The target was the C-type lysozyme inhibitor domain-containing protein from Vibrio nereis.

Target sequence: MNSKWLTVGALASFVVGCAQSQHKTEYLTYHCEAEKSFEVAYFPEKESAILRVSGQPYPLIQVPSGSGARYILDDKTTAENAITLYTKGNEARLELEQSVYKNCKTD

Starting nanobody, numbered sequentially along the chain: QVQLQESGGGLVQAGGSLRLSCAVSGITVSDALMYWYRQAPGKQRELVAIILSSGRTFYADSAKGRFTISRDNTKNTVYLQMDNLKPEDTAVYYCNASRRLRQYWGQGTQVTVSS

A model of the two together, with the target as the first chain:
């Protein structure tokens, strides 16, 4: 078997070229009180994030905050859809309508 | 109570276009987050696009530049315009609504893209 036709692909162990590291959205897992958890992917260049809670993604936008970072679903969301995520360092607090995920930490 | 019904799927040649519709009853589409998902045979369901109550949109990388989510509040309907279709876009497409952290699903519509 001539490896010249296949060896081009054999060096694809560095298939970084087609799998741009950006191809995978990296989610951080936050563990909270009462065994609650959620995941967040941050996109600093777009001042945005995607929150995943119970498997459902919620795109958030970053808004001005005095300390740490604050993300909301959008400014036209009713109280029934309100989502606010506060982060600082490896810590977070998540407000979902009237539920609060407290003392959330990621590695 | 809440019902979502997808339509507009079918067979199309690669490079072609389709517009999917999701007719919604029981909730107002502008008061919910509206999603399109798809699931190809043997694969996990994946996000395609989102339209927020504000009208802001979000697209998965596979959809950017080719697909457009929109809504018509007078018809309480959400759309997915799909252009430059490829065989890898073949899937069952599902409409999904999120309100008060509850999810409502349509039955799906088949999209098949032939080469």
């Amino acid at each position: 078997m001539n490896s010249k036709w296949l060896t081009v692909g054999a060096l694809a162990s560095f298939v970084v070229g087609c799998a741009q590291s950006q191809h995978k959205t990296e989610y951080l897992t936050y563990h909270c009180e009462a065994e609650k958890s959620f995941e967040v992917a941050y996109f600093p260049e777009k001042e945005s994030a995607i929150l995943r809670v119970s498997g459902q993604p919620y795109p958030l936008i970053q808004v001005p905050s005095g300390s740490g970072a604050r993300y909301i679903l959008d400014d036209k969301t009713t109280a029934e859809n309100a989502i606010t995520l506060y982060t600082k360092g490896n810590e977070a607090r998540l407000e979902l309508e009237q539920s609060v995920y407290k003392n959330c930490k990621t590695d | 109570q809440v019902q979502l019904q997808e339509s507009g799927g079918g067979l199309v040649q690669a490079g072609g276009s389709l517009r999917l519709s999701c007719a919604v009853s029981g909730i107002t589409v502008s008061d919910a987050l509206m999603y399109w998902y798809r699931q190809a045979p043997g694969k996990q369901r994946e996000l395609v696009a989102i339209i927020l109550s504000s009208g802001r949109t979000f697209y998965a990388d596979s959809a950017k530049g080719r697909f457009t989510i929109s809504r018509d509040n007078t018809k309480n309907t959400v759309y997915l315009q799909m252009d430059n279709l490829k065989p890898e876009d073949t899937a069952v497409y599902y409409c999904n609504a999120s309100r008060r952290l509850r999810q409502y699903w349509g039955q799906g519509t088949q999209v098949t893209v032939s080469s």

All structures and binding effects described here were predicted by computation, not measured in a laboratory.

## Mutant 1: S53A

Carrying S53A in CDR2, the binder was predicted to bind about as well as the starting design. Serine had only grazed target K76 and T77, and alanine grazed D75 and K76, so the hydroxyl appeared dispensable. The starting sequence remained the working design.

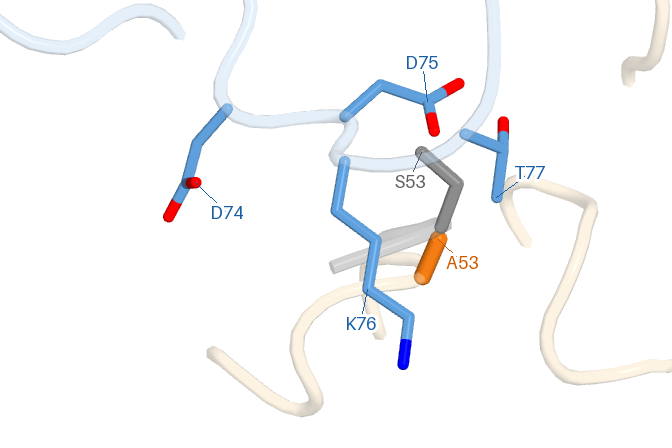
S53A near target D74, D75, K76 and T77, with the old side chain gray, the new one orange and target residues blue. Throughout, dashed lines are the polar contacts of just the one model drawn; a bond that most other predictions lack is treated as absent in the text.

## Mutant 2: D31I

Introduced into CDR1, D31I was a neutral change for predicted binding and was not kept. The hydrogen bond to target N81 came from the backbone and survived the substitution. Isoleucine added contact with target T77, without evident benefit.

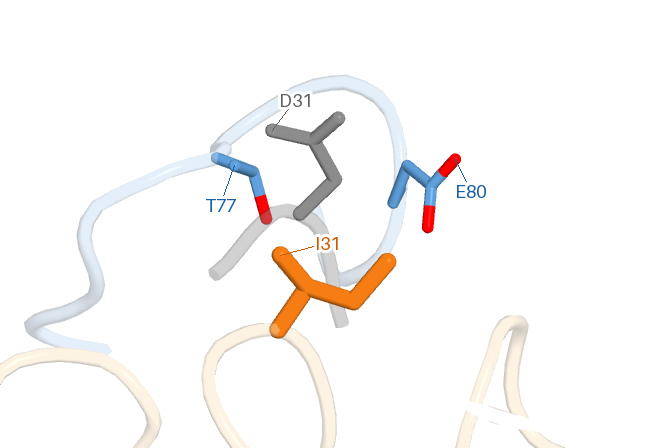
D31I with target T77 and E80.

## Mutant 3: R56F

The R56F variant lost predicted affinity and was dropped. This CDR2 position lay at the interface edge, where arginine brushed target I61 and phenylalanine brushed K46 and S48. The binder shifted, however, and its CDR3 lost the R99 salt bridge to target E80 and the R100 hydrogen bond to N81, which may explain the decline.

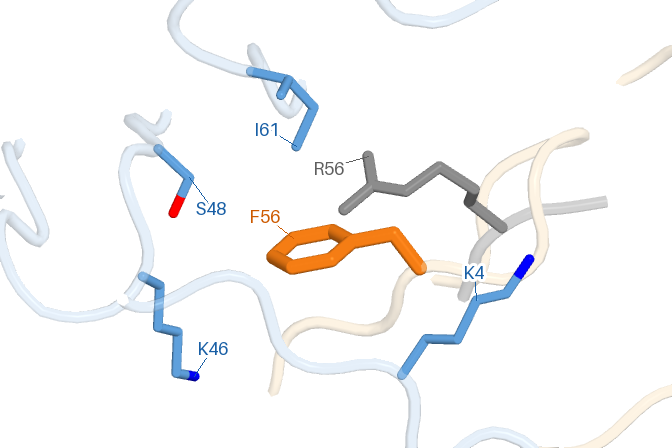
R56F with target K4, K46, S48 and I61.

## Mutant 4: Y35H

With Y35H in CDR1, modelled binding was severely impaired, and the mutation was discarded. Tyrosine had rested against target Q56 and P57 and hydrogen-bonded to the P57 backbone. The shorter histidine probably could not do both, although no reliable complex emerged to show this.

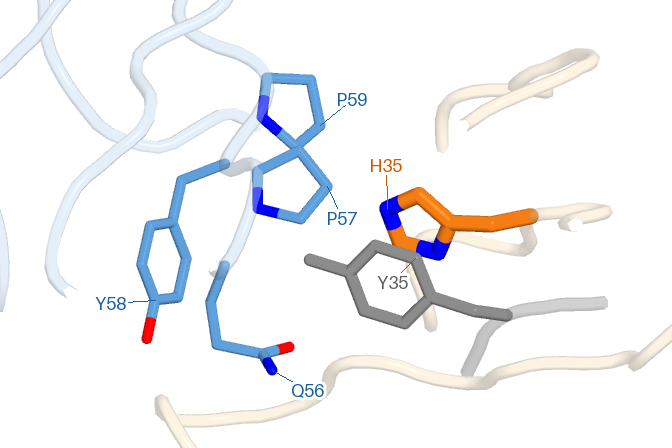
Y35H with target Q56, P57, Y58 and P59.

## Mutant 5: D31E, L33G, S53E

Together, D31E, L33G and S53E were a major setback for predicted binding and were not retained. No arrangement could be modelled with confidence. Glycine removed the CDR1 leucine's hydrophobic contact with target Y58 and L73, while the glutamates lay near a loop rich in acidic residues. Their effects could not be separated.

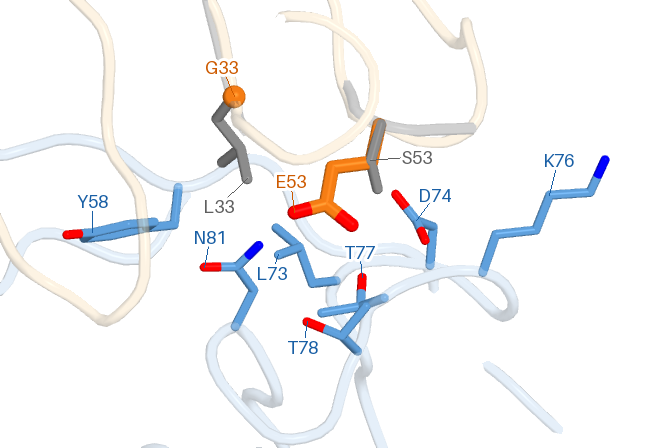
S53E and L33G laid onto the earlier design's pose, with target Y58, L73, D74, K76, T77, T78 and N81.

## Mutant 6: D31Y, Y35F, L101Y

The variant combining D31Y, Y35F and L101Y lost computed affinity and was set aside. Y31 kept the backbone bond to target N81. In CDR3, Y101 gave up leucine's contact with target Y58 but reached E80, N81, I83 and E97 and formed new hydrogen bonds. F35, lacking a hydroxyl, lost both the bond and the packing with target P57, a plausible but unisolated cause.

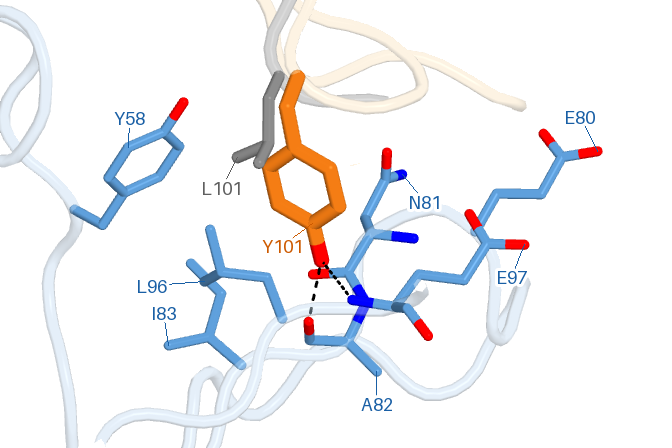
L101Y with target Y58, E80, N81, A82, I83, L96 and E97.

## Mutant 7: I50L, R99A

Carrying I50L and R99A, the binder was predicted to bind less well than the working design, which stood. Leucine preserved the CDR2 contact with target P59. Alanine touched target T77 but could not replace arginine's salt bridge to E80, and the binder shifted, breaking the R100 bridge as well. The lost charge pairing was the likelier cause.

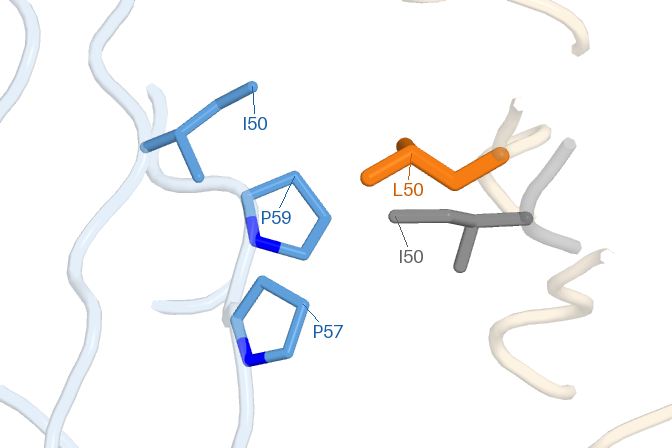
Binder I50L with target I50, P57 and P59.

## Mutant 8: Y35G

Y35G was a large setback for modelled binding and was rejected. Glycine offered neither a ring to cover target Q56 and P57 nor a hydroxyl to bond with the P57 backbone, and no dependable complex was obtained. As with histidine, the result suggested that the full tyrosine side chain mattered.

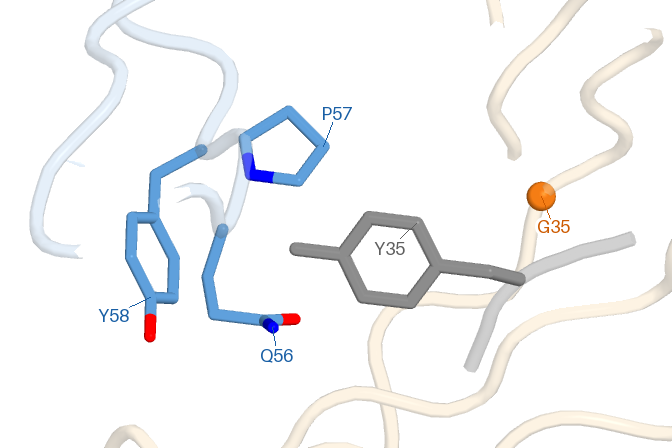
Y35G with target Q56, P57 and Y58.

## Mutant 9: S53A, R56N, L101F

The variant with S53A, R56N and L101F gained predicted affinity and became the working design. A53 settled against target T77, and N56 hydrogen-bonded to D74, which arginine had not done. F101 kept leucine's contacts with target Y58 and L96 and extended to N81, I83 and E97, apparently filling this partly hydrophobic patch better. S53A alone had been neutral, but the gain could not be assigned to any one mutation.

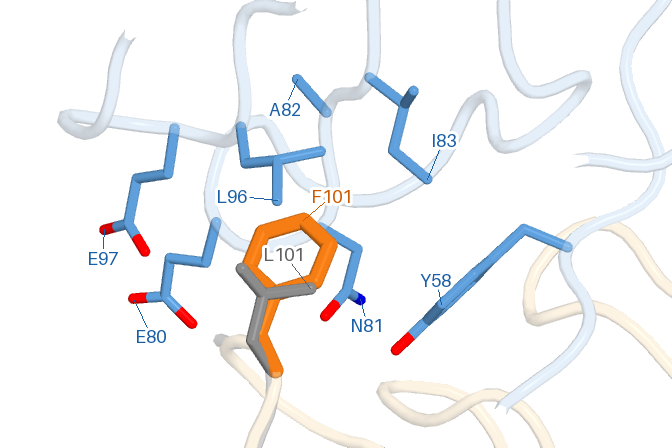
L101F with target Y58, E80, N81, A82, I83, L96 and E97.

## Mutant 10: D31T, L33V

With D31T and L33V in CDR1, predicted binding improved over the working design, and both were carried forward. T31 lay against target T78 and E80, trading the backbone bond to N81 for one to E80. Removing a negative charge beside that glutamate may have helped, though D31I alone had not. The smaller V33 released target L73 but kept Y58 and N81. Neither mutation was tested alone.

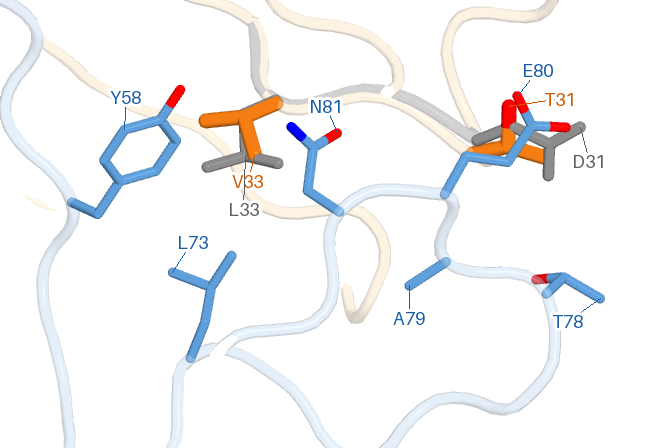
L33V and D31T, with the old binder laid onto the new pose, beside target Y58, L73, T78, A79, E80 and N81.

## Mutant 11: S98D

Introduced into CDR3, S98D was an improvement for computed binding and joined the working design. Serine had hydrogen-bonded to target Y58 and N81. Aspartate kept both bonds, added one to Q56 and pressed against Y58. Its branched carboxylate probably suited this cluster of hydrogen-bond donors, outweighing the loss of the bond from binder Q103 to target Q56.

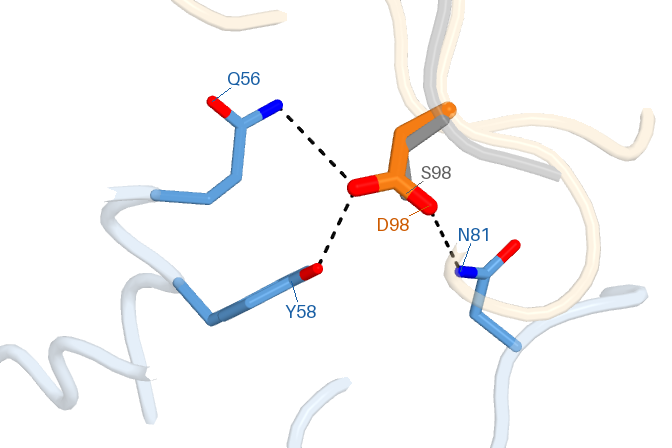
S98D with target Q56, Y58 and N81.

## Mutant 12: T31G

The T31G variant lost much of its predicted affinity and was not kept. Threonine had contacted target T78 and held E80 through side-chain and backbone hydrogen bonds. Glycine instead bonded to the backbone of K76 and T77, and the shifted binder lost contacts with target Q56, L73 and N81. Threonine thus appeared to help position the binder against this loop.

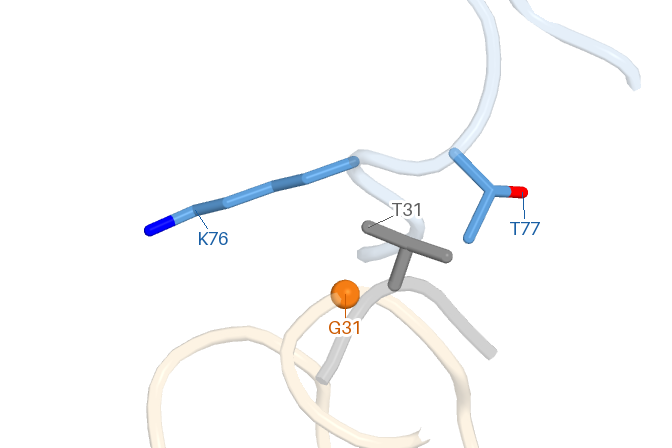
T31G, with the old binder laid onto the new pose, beside target K76 and T77.

## Mutant 13: V33G

Carrying V33G, the binder was impaired in modelled binding, so valine stayed. Valine had leaned on target N81, which glycine scarcely reached. The binder moved, gaining CDR2 contacts with target D75 but losing the hold of T31 on T78 and E80. A hydrophobic side chain here probably helped to seat CDR1.

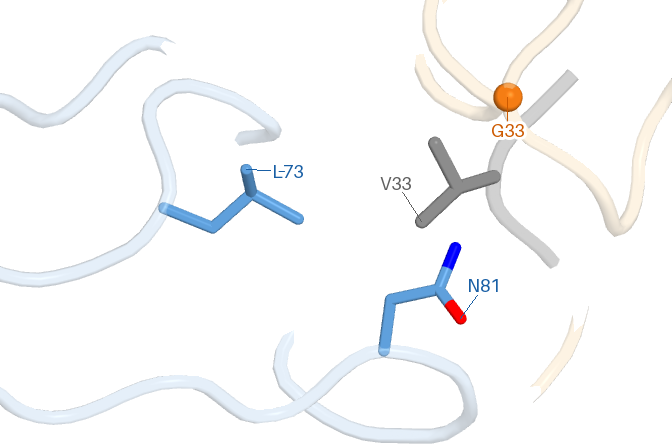
V33G with target L73 and N81.

## Mutant 14: R99E

R99E was a severe setback for predicted binding and was discarded. Arginine had lain against target E80, whereas glutamate made no stable contact, and binder T31 also lost T78 and E80. Repulsion between the two glutamates was a likely explanation, consistent with the earlier decline when R99A accompanied I50L.

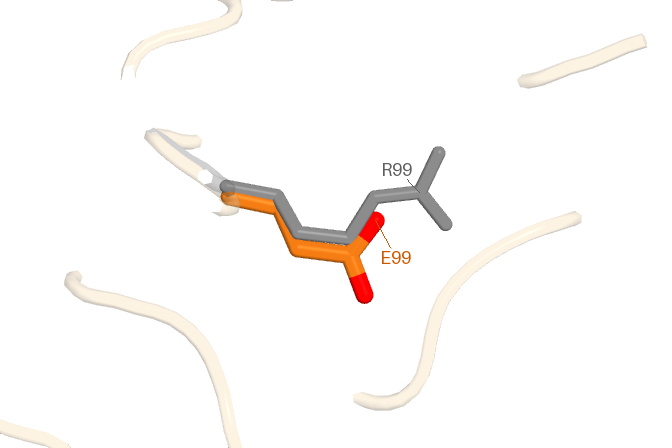
R99E, with the old binder laid onto the new pose and no target residue close enough to be drawn.

## Mutant 15: Y35H, F58L, F101S

The variant bearing Y35H, F58L and F101S lost computed affinity sharply and was dropped. The mutations shrank aromatic side chains that had met target Q56 and P57, P59, and the patch around I83 and L96, respectively. No credible complex was modelled. Y35H alone had done the same, so little could be concluded about the other two.

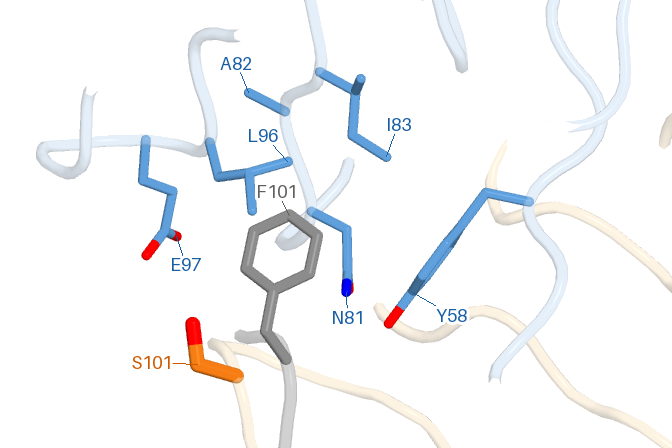
F101S laid onto the earlier design's pose, with target Y58, N81, A82, I83, L96 and E97.

## Mutant 16: T31D, D98A, F101I

With T31D, D98A and F101I, predicted binding fell far below that of the working design, and none was retained. D31 touched target K76 instead of T78 and E80. A98 lost the hydrogen bonds to target Q56, Y58 and N81, and I101 no longer reached N81 or L96. The binder shifted, and any of these losses could have contributed.

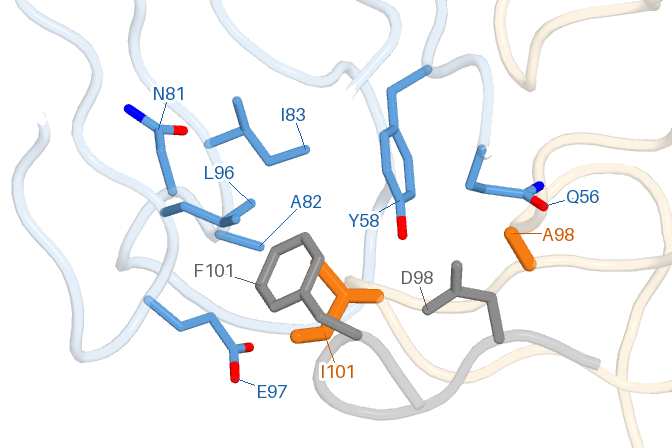
F101I and D98A with target Q56, Y58, N81, A82, I83, L96 and E97.

## Mutant 17: T31Y, A53I, F101W

Introduced together, T31Y, A53I and F101W were a large setback for modelled binding and were rejected. W101 kept all of phenylalanine's contacts and added target A82. Y31, however, lost T78 and E80, while I53 met N81 and gave up alanine's backbone bonds to D74 and K76. Excess bulk beside this target loop was a possible cause, though no mutation was isolated.

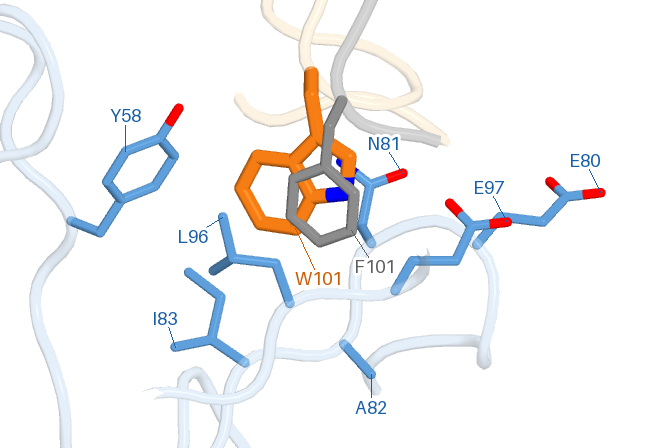
F101W with target Y58, E80, N81, A82, I83, L96 and E97.

## Mutant 18: S54D

The S54D variant suffered a large loss of predicted affinity and was not adopted. This CDR2 serine had hydrogen-bonded to target D74 through both backbone and side chain. Aspartate touched K76 but placed a negative charge beside D74 and D75. The binder shifted, probably through repulsion, and its T31 lost contact with target T78 and E80.

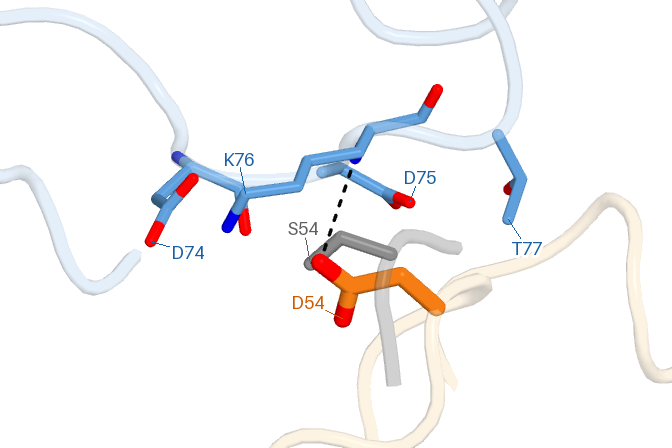
S54D with target D74, D75, K76 and T77.

## Final design and target preferences

The best design was mutant 11, which carried D31T, L33V, S53A, R56N, S98D and L101F. It was predicted to bind far better than the starting nanobody, with a confidently modelled interface.

Final sequence: QVQLQESGGGLVQAGGSLRLSCAVSGITVSTAVMYWYRQAPGKQRELVAIILASGNTFYADSAKGRFTISRDNTKNTVYLQMDNLKPEDTAVYYCNADRRFRQYWGQGTQVTVSS

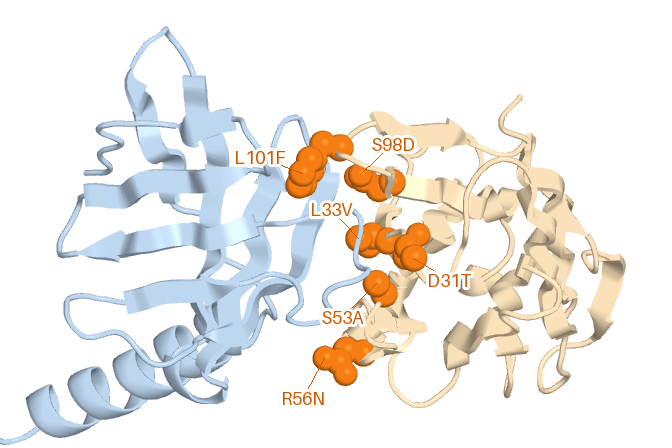
The final complex, with the target pale blue, the binder pale orange and side chains that differ from the start as orange spheres.

Along the target strand from Q56 to P59, the predictions favored tyrosine at binder position 35, providing both a ring and a hydroxyl for P57. They also favored aspartate at 98, linking target Q56 and Y58 with N81. Binder Y37 and N96 added hydrogen bonds to Q56, while L47, I50, L52 and F58 covered the two prolines, although none was tested alone. The patch around target Y58, I83 and L96 appeared to suit phenylalanine at 101, a position varied only in combinations.

Against the target loop from L73 to A82, the predictions favored compact, uncharged residues: threonine at 31, valine at 33, alanine or serine at 53, and serine at 54. They also favored arginine at 99, which faced target E80 alongside binder R100.

The changes to avoid, on these predictions, were replacing Y35, putting glycine at 31 or 33, and putting phenylalanine at 56. Negative charge helped among the neutral hydrogen-bond donors around position 98, but was strongly disfavored at 54 and 99, where it faced the target's own acidic residues.